The target was the reductase component of 4-hydroxyphenylacetate 3-monooxygenase from Actinomycetes. Its binding site combined a helix, the proline- and glycine-rich loop that followed it, and a neighbouring stretch bearing an arginine.

Target sequence: MTSEGDFKLALARLAGGVAVISSRLGSHDHAMTASALCSVSLDPPLVLVCVEIEARFHDAVSESGALGISLLTTAQRAYADWLATPGRPIVGQLDGIAHRRGASGAVLLDGSLATLDCHVVAMHPAGDHSIVVAQVDDIVLADEPGDALVYYRHRFGSLA

Starting 91-residue minibinder: NDLADAKFLANQLEKMIDYLEENPDEIAEHGEDDFEDDGEGGFEFSPEGFREAFKNMKDKIVEYAGEDVDEEFLEKMEDRLEKVIDEIFDR

Predicted structure:
């Protein structure tokens, strides 16, 4: 018998990088902190991210077909905290966060380790989430990347 | 740095409360975009949901600010939040 609590505790021990994922739907920039991200394929270049089916981001990315991904440094920790905060309004959520737009229209955060501008190629329901598979159309790498922001045991930290 | 992070989050907290005060009747989707769900299940549209969101932000601000935390500011934001909750849910 697997408890929900034990599941969450176990998976929190899988240390991971932290990203902001984004999608523009209409005039609204949707953005949220994410860590359930991985590389899928080199040819074509595919990534996946897992998004709660009931999340407003789920509808935005499904309807727009665009996905921006910004891989965060430790200097961007407060952005990760903010964009992980439940109850935040969509309007103005990116105020004070330096960003640009990719060709897809999606927000990409300045100062990130790397940014990926993507288009969605598939969405697969899996329990209470969808696996969003996206093809990477453009990559920008930081010339001098900072320290990677790490999520471990429900805390943001660094590799050191 | 830690103090700059605390100030950024404090500013975002105030903006969130400003938005709620200006839009008490408008039910925009709030907070369903919770990453790596740690059992919270996203934002619940209820007095308890709003209080939990505020507590999460406050805890981060306190953690990052340490001895530099502006306790008067946080108390003021909490008071404003409670008034907005009353307006939204006690109508």
């Amino acid at each position: 018998m697997t408890s929900e609590g034990d599941f969450k505790l176990a998976l929190a021990r899988l240390a991971g990088g932290v990203a902001v994922i984004s999608s523009r739907l209409g005039s609204h920039d949707h953005a949220m902190t994410a860590s359930a991200l991985c590389s899928v394929s080199l040819d074509p270049p595919l990534v996946l991210v897992c998004v709660e089916i009931e999340a407003r981001f789920h509808d935005a990315v499904s309807e727009s077909g665009a996905l921006g991904i910004s891989l965060l440094t430790t200097a961007q920790r407060a952005y990760a905290d903010w964009l992980a905060t439940p109850g935040r309004p969509i309007v103005g959520q990116l105020d004070g966060i330096a960003h640009r737009r990719g060709a897809s229209g999606a927000v990409l955060l300045d100062g990130s380790l790397a940014t990926l501008d993507c288009h969605v190629v598939a969405m697969h329901p899996a329990g209470d989430h969808s696996i969003v598979v996206a093809q990477v159309d453009d990559i920008v790498l930081a010339d001098e990347p900072g320290d990677a922001l790490v999520y471990y045991r429900h805390r943001f930290g660094s590799l050191a | 740095n830690d103090l700059a992070d605390a100030k950024f989050l404090a500013n975002q907290l105030e903006k969130m409360i400003d938005y709620l005060e200006e839009n008490p009747d408008e039910i925009a989707e709030h907070g369903e975009d919770d990453f790596e769900d740690d059992g919270e299940g996203g934002f619940e549209f209820s007095p308890e949901g709003f209080r939990e969101a505020f507590k999460n932000m406050k805890d981060k601000i306190v953690e990052y600010a340490g001895e530099d935390v502006d306790e008067e500011f946080l108390e003021k934001m909490e008071d404003r939040l409670e008034k907005v909750i009353d307006e939204i849910f006690d109508r």

Every structure and binding effect described here was computed, not measured.

At the start, the binder's first and third helices lay against target residues R77 to P89, while a long, acidic binder loop reached toward target R56 and R88.

The first variant, F8Y with E36L, left predicted binding essentially unchanged. Tyrosine kept the phenylalanine's contacts with target A78, Y79, W82 and I97, suggesting room for a hydroxyl. The pose shifted, and binder residue 36 moved from target Y151 to G87 and P89. The starting design was retained.

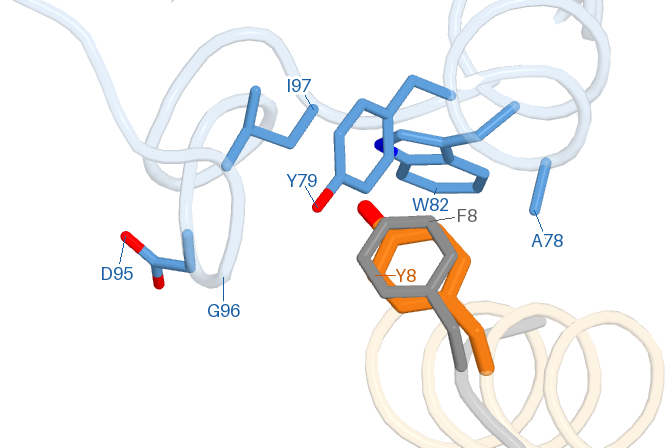
F8Y near target Y79, W82 and I97, with the old side chain gray, the new one orange and target residues blue. In every panel, a dashed line is a polar contact in that particular model; the text counts only contacts that most of the models share.

D5Q with G31S underperformed in silico. Binder D5 had formed a salt bridge with target R77, whereas neutral glutamine hydrogen-bonded to the backbone of R77 and A78. Residue 31 had little target contact either way. The lost charge pair was a plausible cause, though serine may also have restricted the loop.

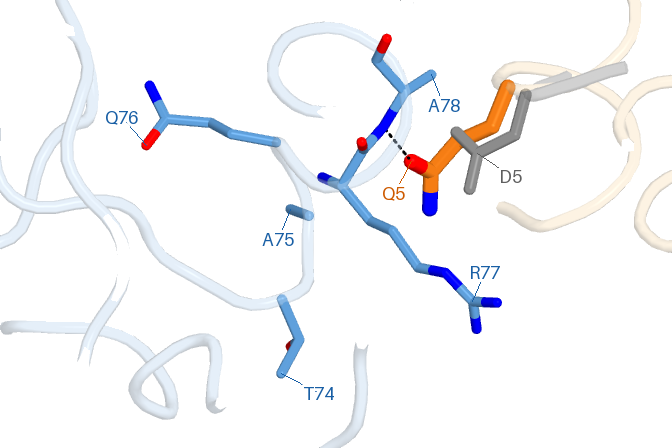
D5Q beside target R77 and A78.

Y19M and Y64F together were predicted to weaken binding. Methionine kept the contact with target P89 but lost V91. Phenylalanine, lacking a hydroxyl, gave up the hydrogen bond and packing with target D81 and touched only R77.

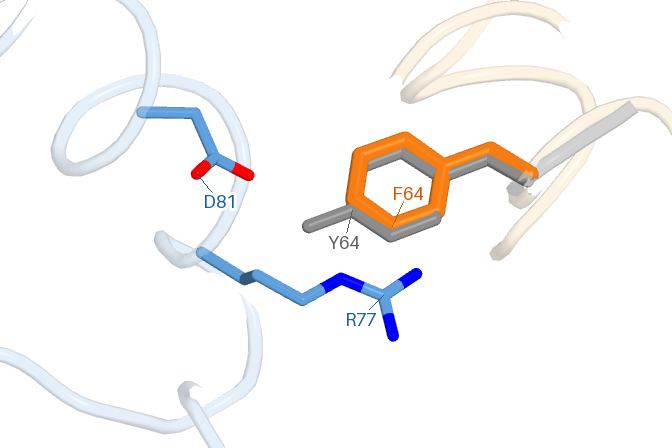
Y64F with target R77 and D81.

For D2Y, Q12W, E29Y and F35I, the predicted effect was strongly negative. Binder residue 2 lost its salt bridge to target R77, and residue 29 its backbone hydrogen bond to R56. Isoleucine 35 kept target T33 but exchanged A34 and S35 for Y151 and F156. Tryptophan 12 reached additional target residues, including Q93 and D95, so extra contact alone was no guarantee of a gain.

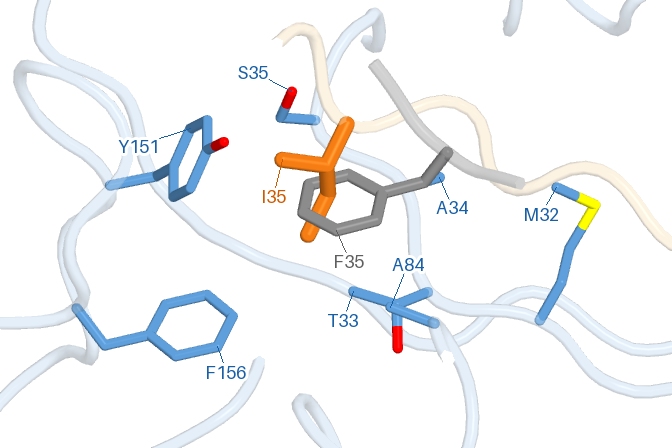
F35I among target T33, A34, S35, Y151 and F156.

With M16F and D34L, predicted binding was improved. Phenylalanine 16 rested on target P89, giving up methionine's contact with W82. Binder D34 had only grazed the target, but L34 made a backbone-to-backbone hydrogen bond with target I90. The pose shifted, and the backbones of binder E32 and F35 now bonded to target R56. Removing a charge may have helped the loop settle beside hydrophobic I90, although neither swap was tested alone. Both were carried forward.

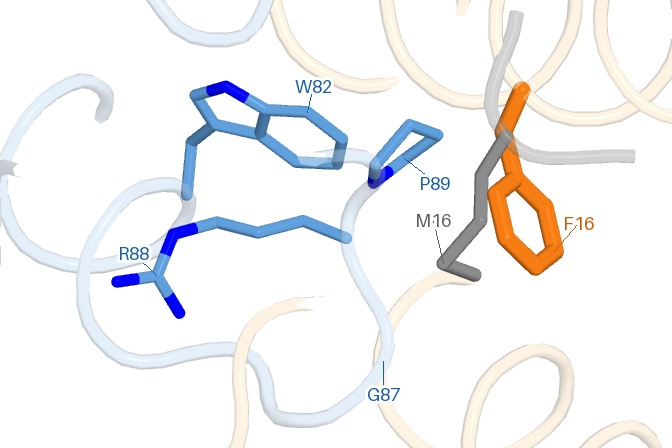
M16F near target W82 and P89.

Q12V, F16L, L34I and D38Y greatly underperformed the new best design in silico. The first three kept their target partners, W82, P89 and I90. Tyrosine 38, however, lost the aspartate's salt bridge to target R88 and its contact with M32. Binder D37 took over the pairing with R88, but D33 lost its own with target R56, suggesting a disturbed loop.

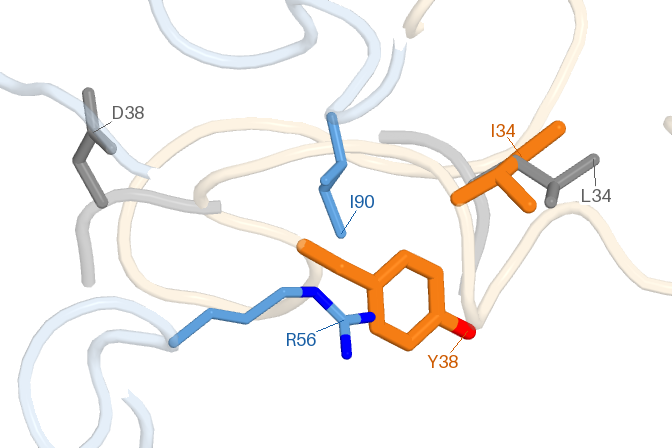
D38Y and L34I with target R56 and I90, the old binder laid onto the new pose.

The combination of E32D, D33E, D37P and Y64L was predicted to be harmless, though no gain. The salt bridge to target R56 passed from binder residue 33 to 32, which may have compensated. Proline 37 lay against R56 in place of a backbone hydrogen bond. Leucine 64 largely withdrew from target R77 and D81, so the tyrosine's hydrogen bonds appeared dispensable here. None of these swaps was kept.

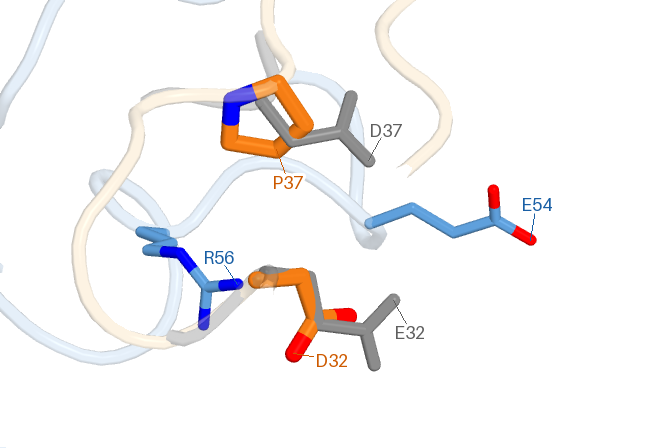
D37P and E32D near target E54 and R56.

D5F, Y19H, D38W and M57Y sharply reduced predicted binding. Residues 19 and 57 still touched target P89 and W82, respectively. The rings at 5 and 38 added contacts but removed salt bridges to target R77 and R88, and packing was probably a poor substitute for charge beside these arginines.

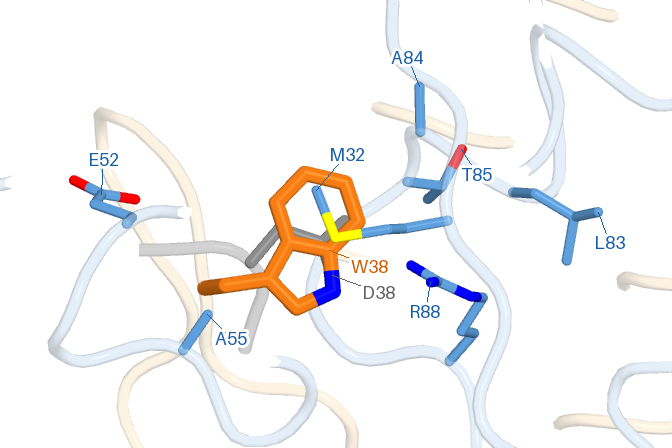
D38W near target M32, A55 and R88.

The variant carrying D37N, E40P, A53V and D79E outperformed the best design so far in silico. Where D37 had made a backbone bond to target R56, asparagine hydrogen-bonded to the backbone of both E54 and R56 and touched A55. Proline 40 gave up a salt bridge to target K8 and a backbone bond to E52, but it settled on P86 and removed a negative charge close to E52. Valine 53 reached target G87, while binder residue 79 remained without steady contact. Less repulsion and a closer fit may both have contributed, and all four swaps were carried forward.

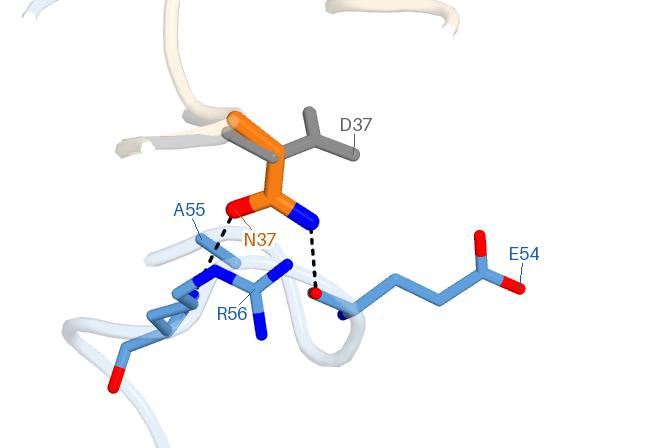
D37N beside target E54, A55 and R56.

F35L, N37A, F43I and M57L were predicted to be very harmful. The new side chains at 35, 43 and 57 preserved their packing on the target, but residue 35 lost its backbone bond to target R56, and alanine 37 made no steady contact. Binder D33 and E36 also lost polar links to target R56 and H30, pointing to a loosened loop.

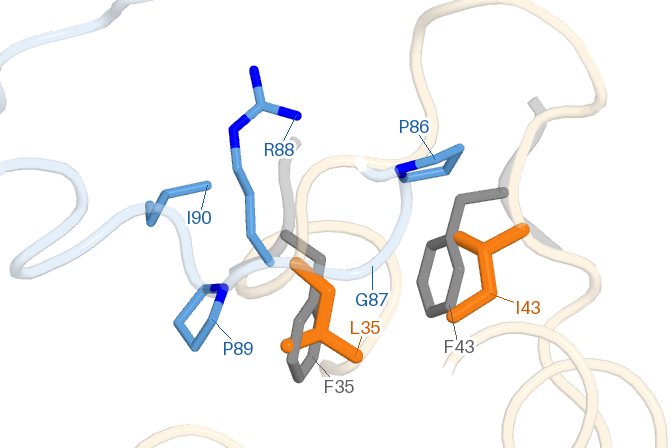
F35L and F43I along target P86 to I90.

Predicted binding also fell steeply with F35A and E36Q. Alanine kept the backbone bond to target R56 but no longer reached P89. Glutamine retained the glutamate's hydrogen bonds to target H30, Q93, G87 and R88, with less packing, while binder N37 lost target E54 and A55. The missing ring, or the missing charge near R88, could have been responsible.

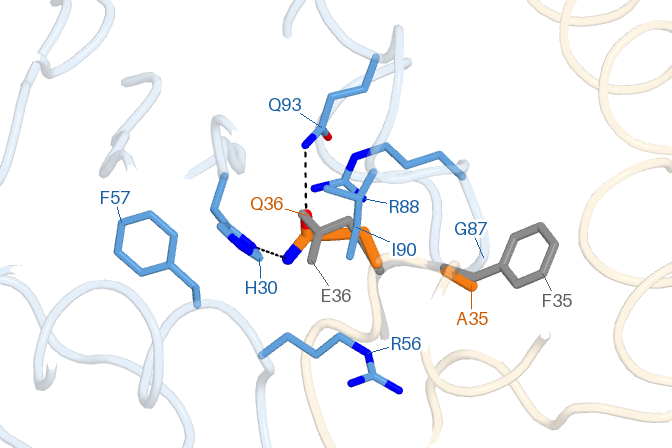
E36Q and F35A with target H30, R56, G87, R88, I90 and Q93.

F43E with V53I had a negative predicted effect. Isoleucine touched target G87 as valine had. Phenylalanine 43 had covered target P86 and G87, but glutamate reached only P86, and a carboxylate was probably ill suited to that uncharged patch.

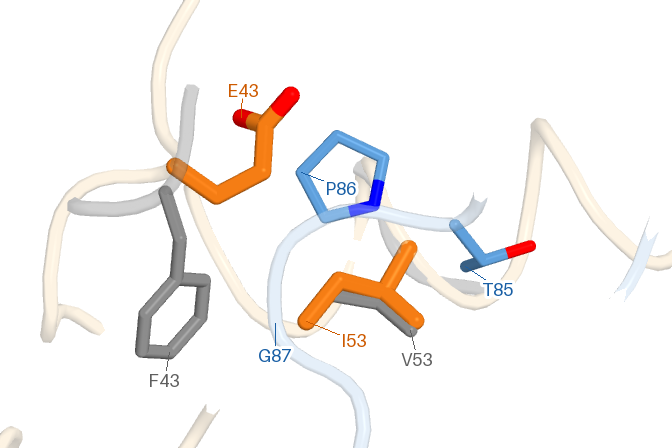
V53I and F43E beside target T85, P86 and G87.

Q12W, D33H, F35K and M57F were predicted to weaken binding greatly. The rings at 12 and 57 extended their contacts around target W82, but histidine 33 lost the salt bridge to R56. Lysine 35 left target G87 and P89 and lay near R56, where a positive charge was likely unwelcome. The whole pose shifted.

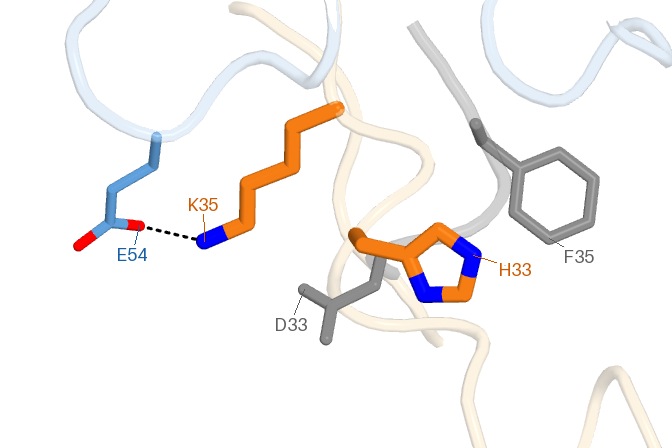
F35K and D33H with target E54, the old binder laid onto the new pose.

Q12M, E36K, N37H and P40A underperformed by a wide margin in silico. Methionine still touched target W82, histidine 37 exchanged target E54 for E52, and alanine 40 only skimmed P86. Lysine 36 abandoned the glutamate's network around target R88 and paired with D59, while binder L34 lost its bond to target I90. The charge reversal may have displaced the loop.

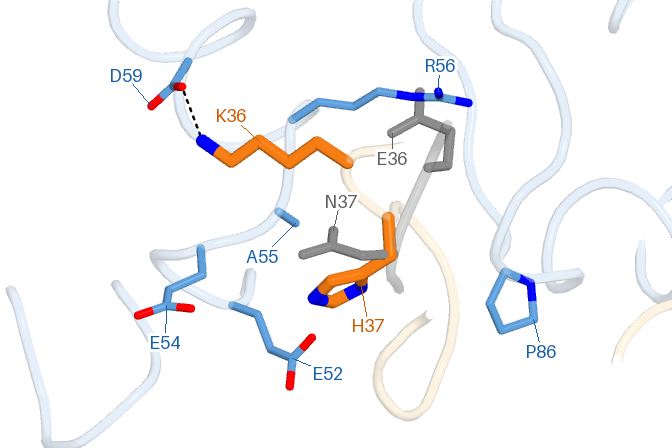
E36K and N37H near target E52, E54, R56 and D59, the old binder laid onto the new pose.

With F8I and F16M, predicted binding was about the same, and neither swap was adopted. Isoleucine kept target A78 and Y79 but lost I97, while methionine touched both W82 and P89. This tolerance hinted that the earlier gain from M16F and D34L owed more to the leucine.

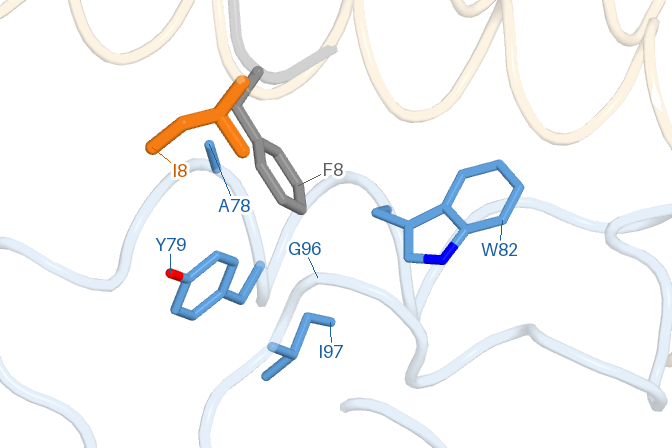
F8I with target A78, Y79, W82 and I97.

The best design overall carried M16F, D34L, D37N, E40P, A53V and D79E. It far outperformed the starting design in silico, and its interface was modelled with confidence.

Final sequence: NDLADAKFLANQLEKFIDYLEENPDEIAEHGEDLFENDGPGGFEFSPEGFREVFKNMKDKIVEYAGEDVDEEFLEKMEERLEKVIDEIFDR

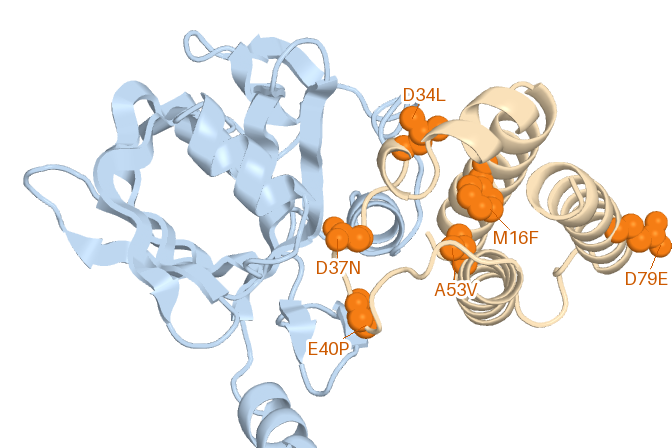
The final complex, target pale blue and binder pale orange, with side chains that differ from the start as orange spheres.

Because swaps came in groups, the preferences at single positions remained inferences. Above all, the predictions favored a binder loop fitted between target R56 and the stretch from P86 to I90. That meant leucine at 34, phenylalanine at 35, glutamate at 36 and asparagine at 37, held largely by hydrogen bonds involving the backbone. Nonpolar P40, F43 and V53 of the binder covered target P86 and G87.

They also favored acidic partners for the target's arginines: binder D2 and D5 for R77, an aspartate at 32 or 33 for R56, and D38 for R88. Binder positions 8 and 16 accepted more than one hydrophobic side chain, whereas every variant altering Q12 or M57, beside target W82, fared much worse. The changes to avoid were replacing F35, putting lysine at 35 or 36, placing a charge at 43, and trading salt bridges for aromatic bulk.